# Fitting a minibinder to RsfS, edit by edit

A methionine follows two prolines in a loop of RsfS, the ribosomal silencing factor of a Bacillota bacterium, offering an oily surface beside polar backbone groups. Our 75-residue helical minibinder is modelled against this loop and the nearby strands and helices. All structures and binding outcomes here are computed, not measured.

Target: MKPEQVAALVAKSALDKKAEDVVILDMQELPPMTDYFVICTANNNLHQRAVRDEIIARTKEAGIKLRHREDGEGSRWVLLDYGDVVVHIFQQAEREFYALERLWGDAPKLAVSP

Starting binder: MADEQKVLNELYDFAKELGMSNWNKIKVLTAVATPILEEMETKTEEEVVKRGKELIKKYAKTDKGLQEIIEEIRQ

Predicted structure:
């Protein structure tokens, strides 16, 4: 599965669990880190875990290997590394504070409407 | 701002020069960027780039998690 298709699958999985403000950043101009970021917002810890679990389940069904994860206890920022795609699941305050879209402002956005 | 993006590009290039793994580049650049941009309110571009590079080098081969890195930088 091509990296763009992996990003789309992740974004759809997040939307299916009602994640908010789902965005794909095209990171290809910033090699060799990753090809895409998928960024979304969850309302609380329970919702964040539901979004994380849906993404992991869908990618596993597609045969896409999860390489690293950062989802420690109490974290309001979950990070899933699929190599060519990196997923960020924030709660709203953390999304605003870390402002990845500003940090990587040269990366084109691929709009994903909720 | 153009100055903020220039700072971030310099830090990104430095991490590439160090040959950091993709995973560590993601964790460390993400952890460093926000505090460094906040320092631009009171410090020069040159000062914040220097500090950003020091932080990137400190964590270049870390096995620490993202949250631990963030907490150490904020302390």
């Amino acid at each position: 599965m091509k990296p763009e298709q992996v990003a789309a699958l992740v974004a759809k999985s997040a939307l299916d669990k009602k994640a908010e403000d789902v965005v794909i950043l095209d990171m290809q101009e910033l090699p060799p880190m990753t090809d895409y970021f998928v960024i979304c917002t969850a309302n609380n810890n329970l919702h964040q875990r539901a979004v994380r679990d849906e993404i992991i389940a869908r990618t596993k069904e597609a045969g896409i290997k999860l390489r690293h994860r950062e989802d420690g206890e109490g974290s309001r920022w979950v990070l899933l590394d699929y190599g060519d795609v990196v997923v960020h699941i924030f709660q709203q305050a953390e999304r605003e504070f870390y402002a990845l879209e500003r940090l990587w402002g040269d990366a084109p956005k691929l709009a994903v409407s909720p | 701002m153009a100055d903020e993006q220039k700072v971030l590009n310099e830090l990104y290039d430095f991490a590439k020069e160090l040959g950091m793994s993709n995973w560590n580049k993601i964790k460390v650049l993400t952890a460093v960027a926000t505090p460094i941009l906040e320092e631009m309110e009171t410090k020069t571009e040159e000062e914040v780039v220097k500090r950003g590079k020091e932080l990137i080098k400190k964590y270049a081969k870390t096995d620490k998690g993202l949250q631990e890195i963030i907490e150490e930088i904020r302390q």

Each variant edits the best binder so far, called the template, and is compared with it. Edited residues belong to the binder, and the partners they touch belong to the target.

1. Q: What does Asn22Phe do in helix 2? A: The calculation disfavors it. Asn22 lies against the target's Met33 and hydrogen-bonds to its backbone, while Phe22 yields no reliable model of the complex. A bulky ring that cannot make that bond probably fits poorly here.

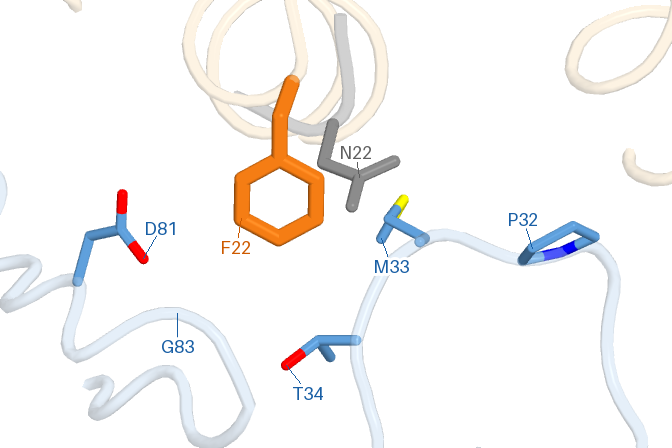
Asn22Phe near the target's Met33 and Asp81, with the old side chain gray, the new one orange and target residues blue. Here and below, any dashes link polar atoms that lie close in one sampled model; the description keeps to bonds found in a majority of the models.

2. Q: How do Gln5Leu in helix 1 and Gly65Thr in a loop fare? A: The pair is predicted to be neutral. Leucine meets Asp106 just as glutamine does. Threonine rests against Glu70, which glycine only grazes, but the binder's Leu66 loses its packing there, so gains and losses may cancel.

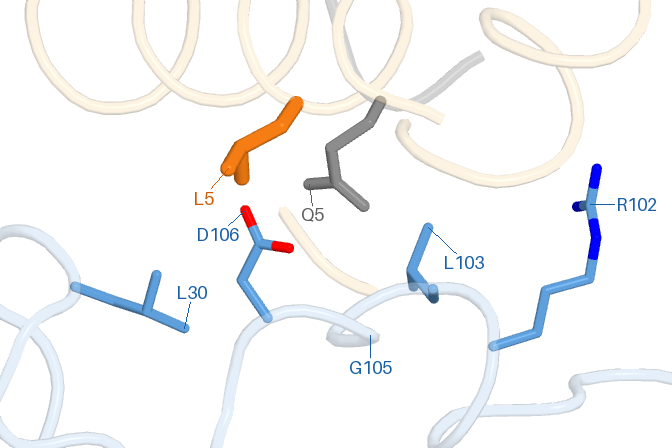
Gln5Leu near the target's Arg102, Leu103 and Asp106.

3. Q: What about Ala33Glu in helix 2 with Ile70Tyr in helix 4? A: This variant ranks lower. In the template, Ala33 touches Leu103, and Ile70 touches Trp77 and Tyr98. The variant has no dependable pose. A charge against leucine or an oversized ring among aromatics could each be responsible.

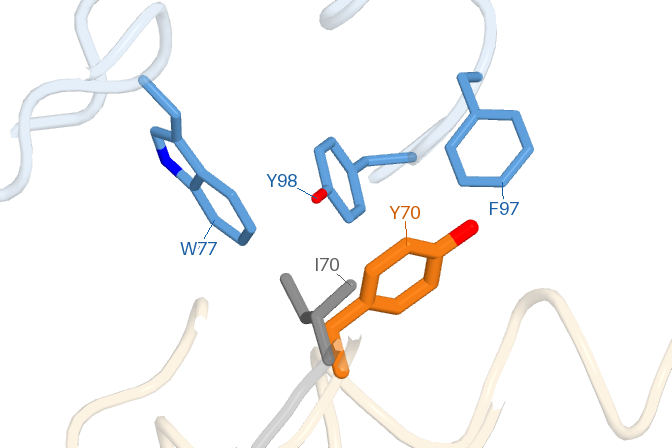
Ile70Tyr beside the target's Trp77, Phe97 and Tyr98.

4. Q: Does Glu4Lys, a charge reversal in helix 1, matter? A: Computed binding is essentially unchanged. Glutamate only brushes Arg102 and lysine finds no lasting partner, so little seems at stake here in this template.

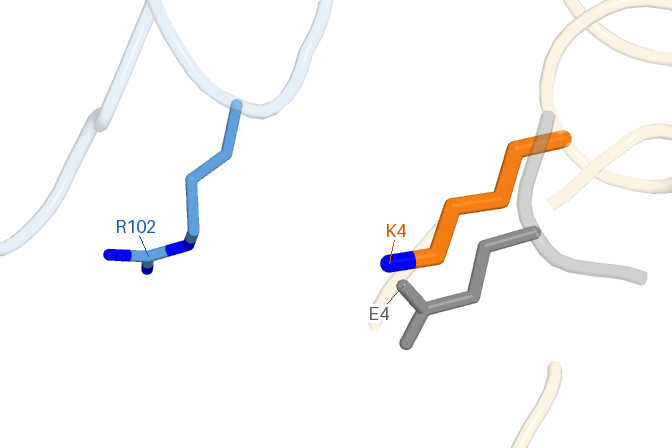
Glu4Lys near the target's Arg102.

5. Q: And Glu4Lys combined with Glu38Asp in helix 2? A: The ranking again holds level. Lys4 now hydrogen-bonds to the backbone of Arg102 and Leu103, while the shorter Asp38 gives up a marginal contact with Phe97. New hydrogen bonds need not bring a net gain.

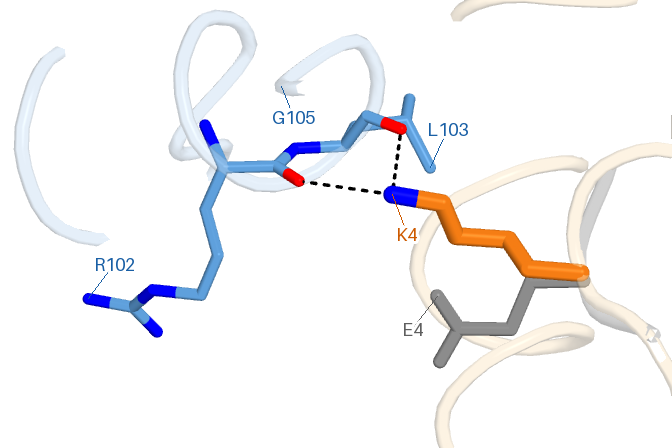
Glu4Lys near the target's Arg102 and Leu103, with the old binder overlaid on the new pose.

6. Q: What happens with Trp23Leu in helix 2 and Leu66Ala in helix 4? A: The calculation has no real preference. Trp23 spans His68, Glu70, Leu79 and Asp81 on the target's strands, whereas leucine reaches just His68 and Leu79. Ala66 keeps Trp77 but loses Glu70, including a backbone hydrogen bond. The large tryptophan looks dispensable. The starting binder remains the template.

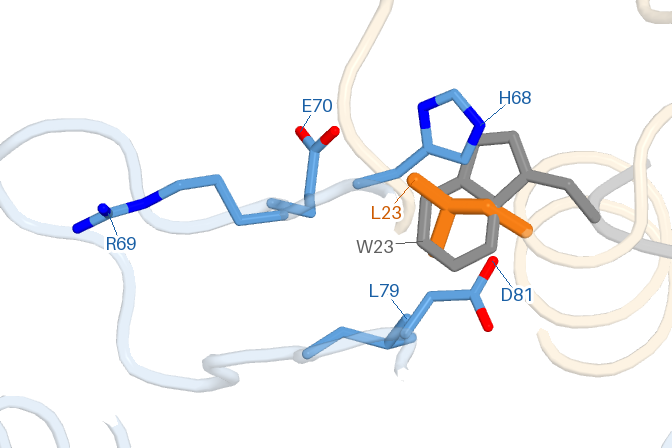
Trp23Leu beside the target's His68, Glu70, Leu79 and Asp81.

7. Q: Where do Tyr12Leu and Lys16Val, both in helix 1, lead? A: Computed binding goes up, and this becomes the template. Leu12 retains tyrosine's contacts with Pro31, Met33 and Trp104, though not its hydrogen bond to Pro31's backbone. Valine replaces lysine against Pro32, and the binder's Asp13 now reaches Pro31. Compact nonpolar side chains plausibly suit this oily loop, but the credit is shared.

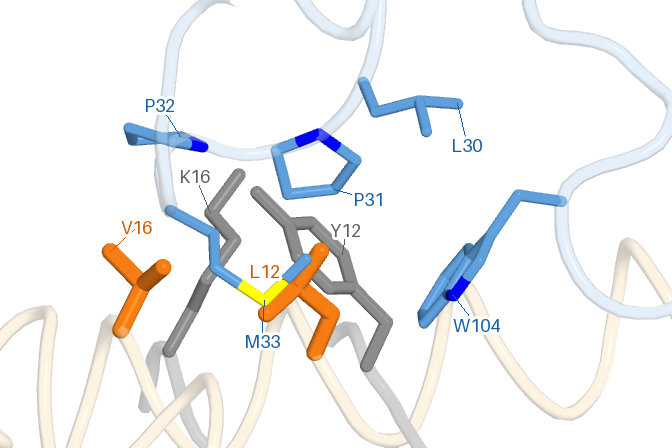
Tyr12Leu and Lys16Val against the target's Pro31, Pro32, Met33 and Trp104.

8. Q: What comes of Leu8Phe and Asp13Glu on the same helix? A: The pair is superior by the score and is carried forward. Position 8 stays on Leu103 and position 13 on Pro31, each with a larger side chain that may cover its partner better. In helix 2, the binder's Ile26 picks up Leu79 and its Thr30 picks up Leu100.

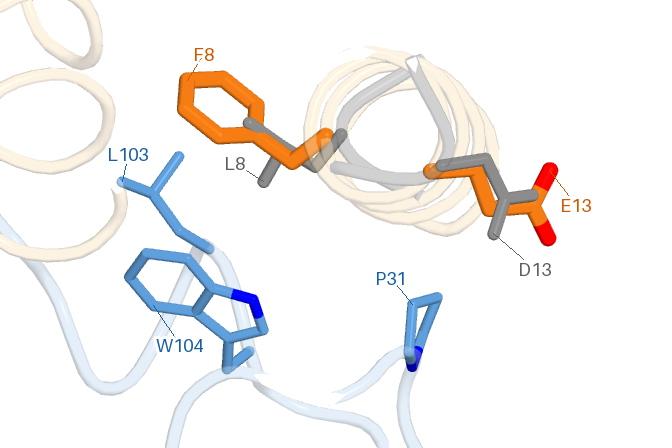
Leu8Phe and Asp13Glu near the target's Pro31, Leu103 and Trp104.

9. Q: What is the effect of Glu38Pro in helix 2? A: It is predicted to be deleterious. Neither residue holds a contact with the target, yet the binder's Ile26, Leu29 and Leu37 lose Leu79, Trp104 and Leu103, respectively. Proline lacks the amide hydrogen that helices depend on, so it may distort this one.

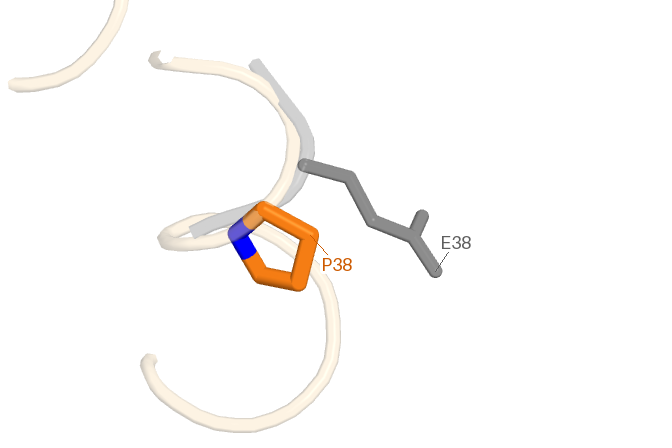
Glu38Pro, with the old binder overlaid on the new pose and no target residue near enough to draw.

10. Q: How does Asn22Phe behave in the current template? A: It ranks far lower. Asparagine's packing and backbone bond at Met33 again give way to an unreliable pose. The same result in two backgrounds suggests a local misfit.

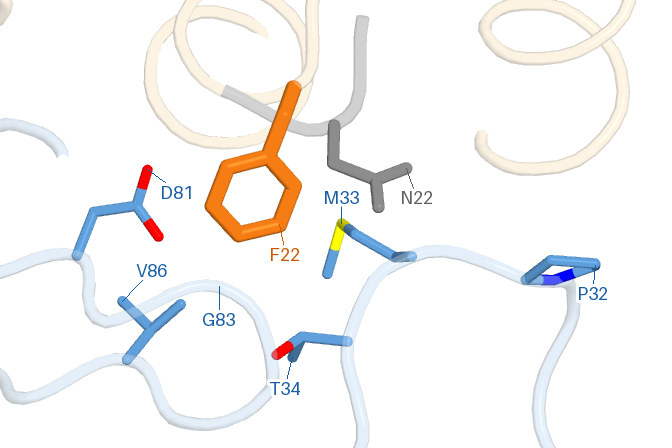
Asn22Phe near the target's Met33, Thr34, Asp81 and Val86.

11. Q: What if Asn9Arg in helix 1 accompanies Trp23Leu? A: The calculation favors this variant, which takes over as the template. Asn9 only skims the target, but arginine lies along Leu30 and Pro31 and forms a salt bridge with Asp106. Leu23 keeps just His68 and Asp81 from tryptophan's footprint. Arginine's long stem and charged tip make it the likelier contributor, although it is never tested alone.

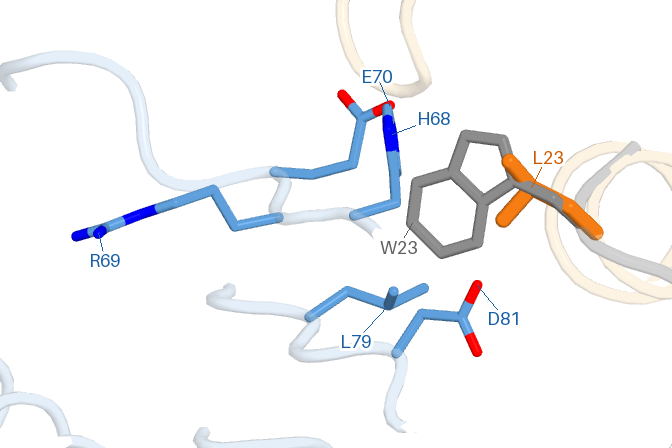
Trp23Leu beside the target's His68, Leu79 and Asp81.

12. Q: How does Arg9Asn with Asn22Glu compare? A: Computed binding drops sharply. Asn9 trades the salt bridge for a hydrogen bond to Asp106 and leaves Leu30 and Pro31, while the binder's Phe8 and Leu12 lose Trp104. Glu22 still touches Met33 but brings a charge to it. Either edit could be costly.

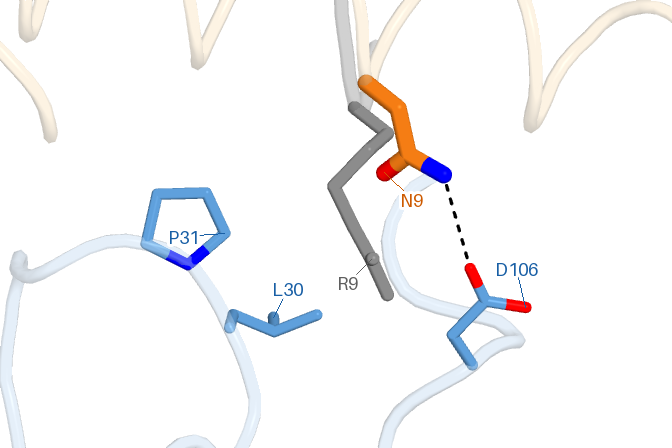
Arg9Asn near the target's Leu30, Pro31 and Asp106.

13. Q: What follows from Glu38Asp with Arg74Thr in helix 4? A: The result is inferior by the score. Both original residues lightly touch Phe97, Arg74 also brushes Tyr98, and neither shorter replacement keeps a contact. Since Glu38Asp appears in a neutral variant earlier, suspicion leans toward threonine, though such faint contacts explain little.

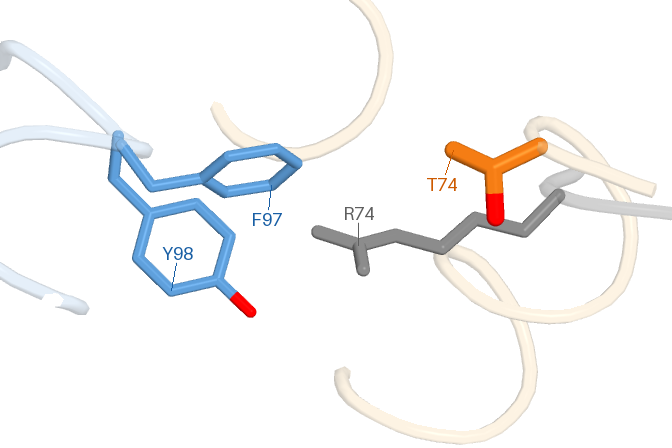
Arg74Thr near the target's Phe97 and Tyr98.

14. Q: How are Lys25Ile in helix 2 and Leu66Val received? A: Together they rank lower. Ile25 stays on Met33 but lacks lysine's hydrogen bond to Pro32's backbone. Val66 keeps Trp77 and adds Tyr98, but loses its packing and backbone bond with Glu70. Ala66 loses those too in a neutral variant, which tentatively points to position 25.

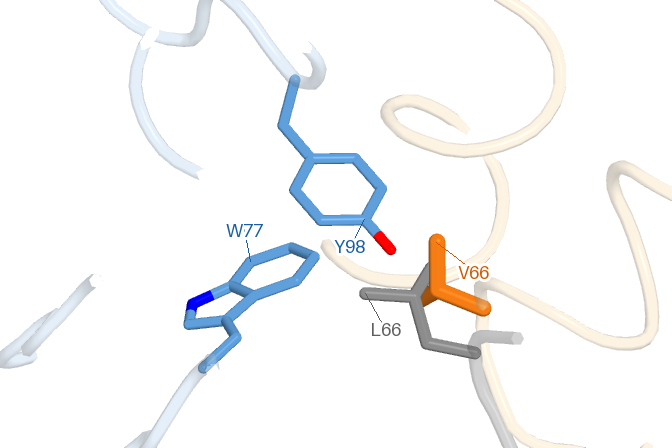
Leu66Val beside the target's Trp77 and Tyr98, with the old binder overlaid on the new pose.

15. Q: What does the reversion Leu12Tyr do alone? A: The calculation strongly disfavors it. Tyrosine keeps leucine's partners and adds hydrogen bonds to the backbone of Pro31, Pro32 and Met33, but the binder's Glu13 and Val16 come off the prolines. The bigger ring may prop helix 1 away from the loop.

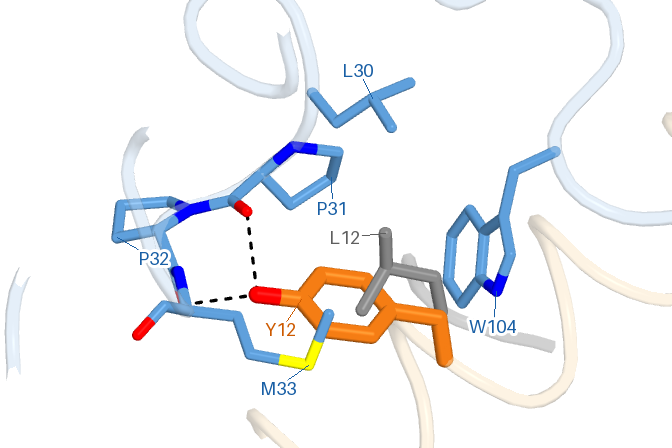
Leu12Tyr among the target's Pro31, Pro32, Met33 and Trp104.

16. Q: What does Ile70Val do in helix 4? A: It is predicted to be beneficial and enters the template. Isoleucine touches Trp77 and Tyr98, while valine, one carbon smaller, touches only Tyr98. Relief of crowding is possible, but the contacts do not explain the gain.

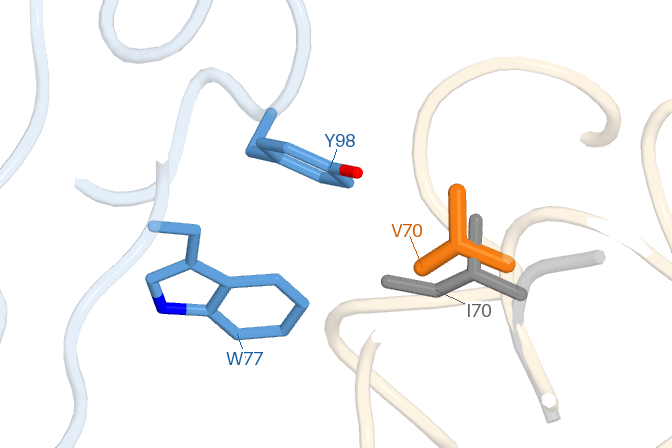
Ile70Val beside the target's Trp77 and Tyr98.

17. Q: What happens when Glu4Lys joins Leu12Tyr? A: Computed binding goes down steeply. The pose shifts, and Lys4 swaps glutamate's salt bridge with Arg102 for one with Asp106, which the binder's Arg9 loses. Tyr12 hydrogen-bonds to Pro32's backbone but gives up leucine's contacts with Leu30, Pro31 and Trp104. Tyrosine is costly alone, so lysine's share is unclear.

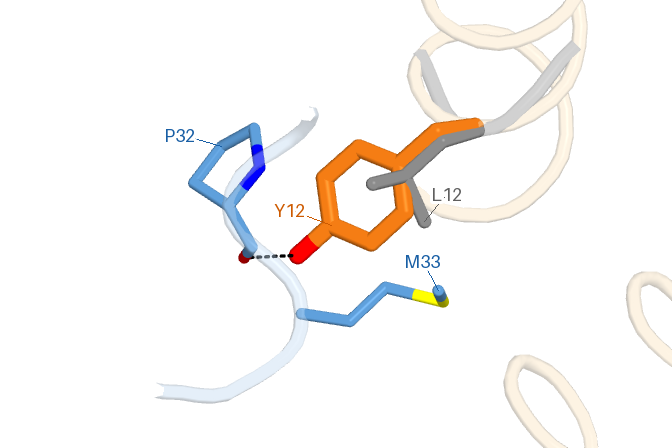
Leu12Tyr beside the target's Pro32 and Met33, with the old binder overlaid on the new pose.

The best design is variant 16, which ranks far above the start and has a confidently predicted interface. It carries Leu8Phe, Asn9Arg, Tyr12Leu, Asp13Glu, Lys16Val, Trp23Leu and Ile70Val.

Final binder: MADEQKVFRELLEFAVELGMSNLNKIKVLTAVATPILEEMETKTEEEVVKRGKELIKKYAKTDKGLQEIVEEIRQ

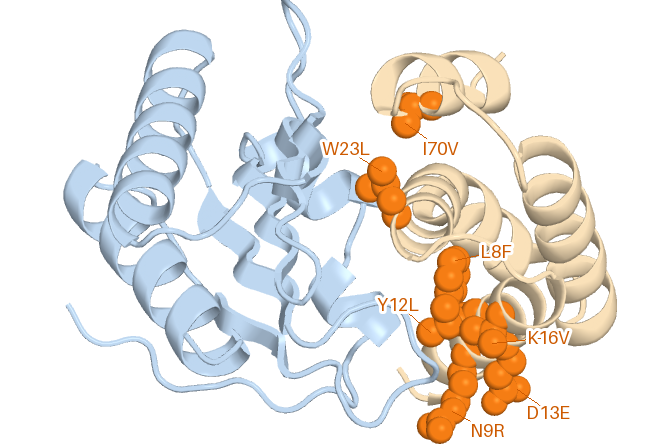
The final complex, with the target pale blue, the binder pale orange and side chains that differ from the start as orange spheres.

What does RsfS want from a binder? The predictions favor close nonpolar packing from helix 1: Leu12 against the target's Pro31, Met33 and Trp104, Phe8 on Leu103 and Trp104, and Val16 on Pro32. They also favor designs in which Arg9 reaches the target's Asp106 and Glu13 covers Pro31. Of these choices, only leucine at position 12 is tested in isolation.

On helix 2, the favored designs keep a small polar Asn22 at the target's Met33, Lys25 bonded to Pro32's backbone and a small Ala33 on Leu103. The binder's Ile26 and Thr30, never edited, lie against the target's strands, and leucine suffices at position 23. On helix 4, Leu66 covers the target's Trp77, Arg74 reaches Phe97, and valine is preferred to isoleucine at position 70 against Tyr98.

The predictions argue most clearly against tyrosine at binder position 12, phenylalanine at 22 and proline at 38. Around the target's methionine loop, a side chain that fits appears to be worth more than a larger one with extra hydrogen bonds.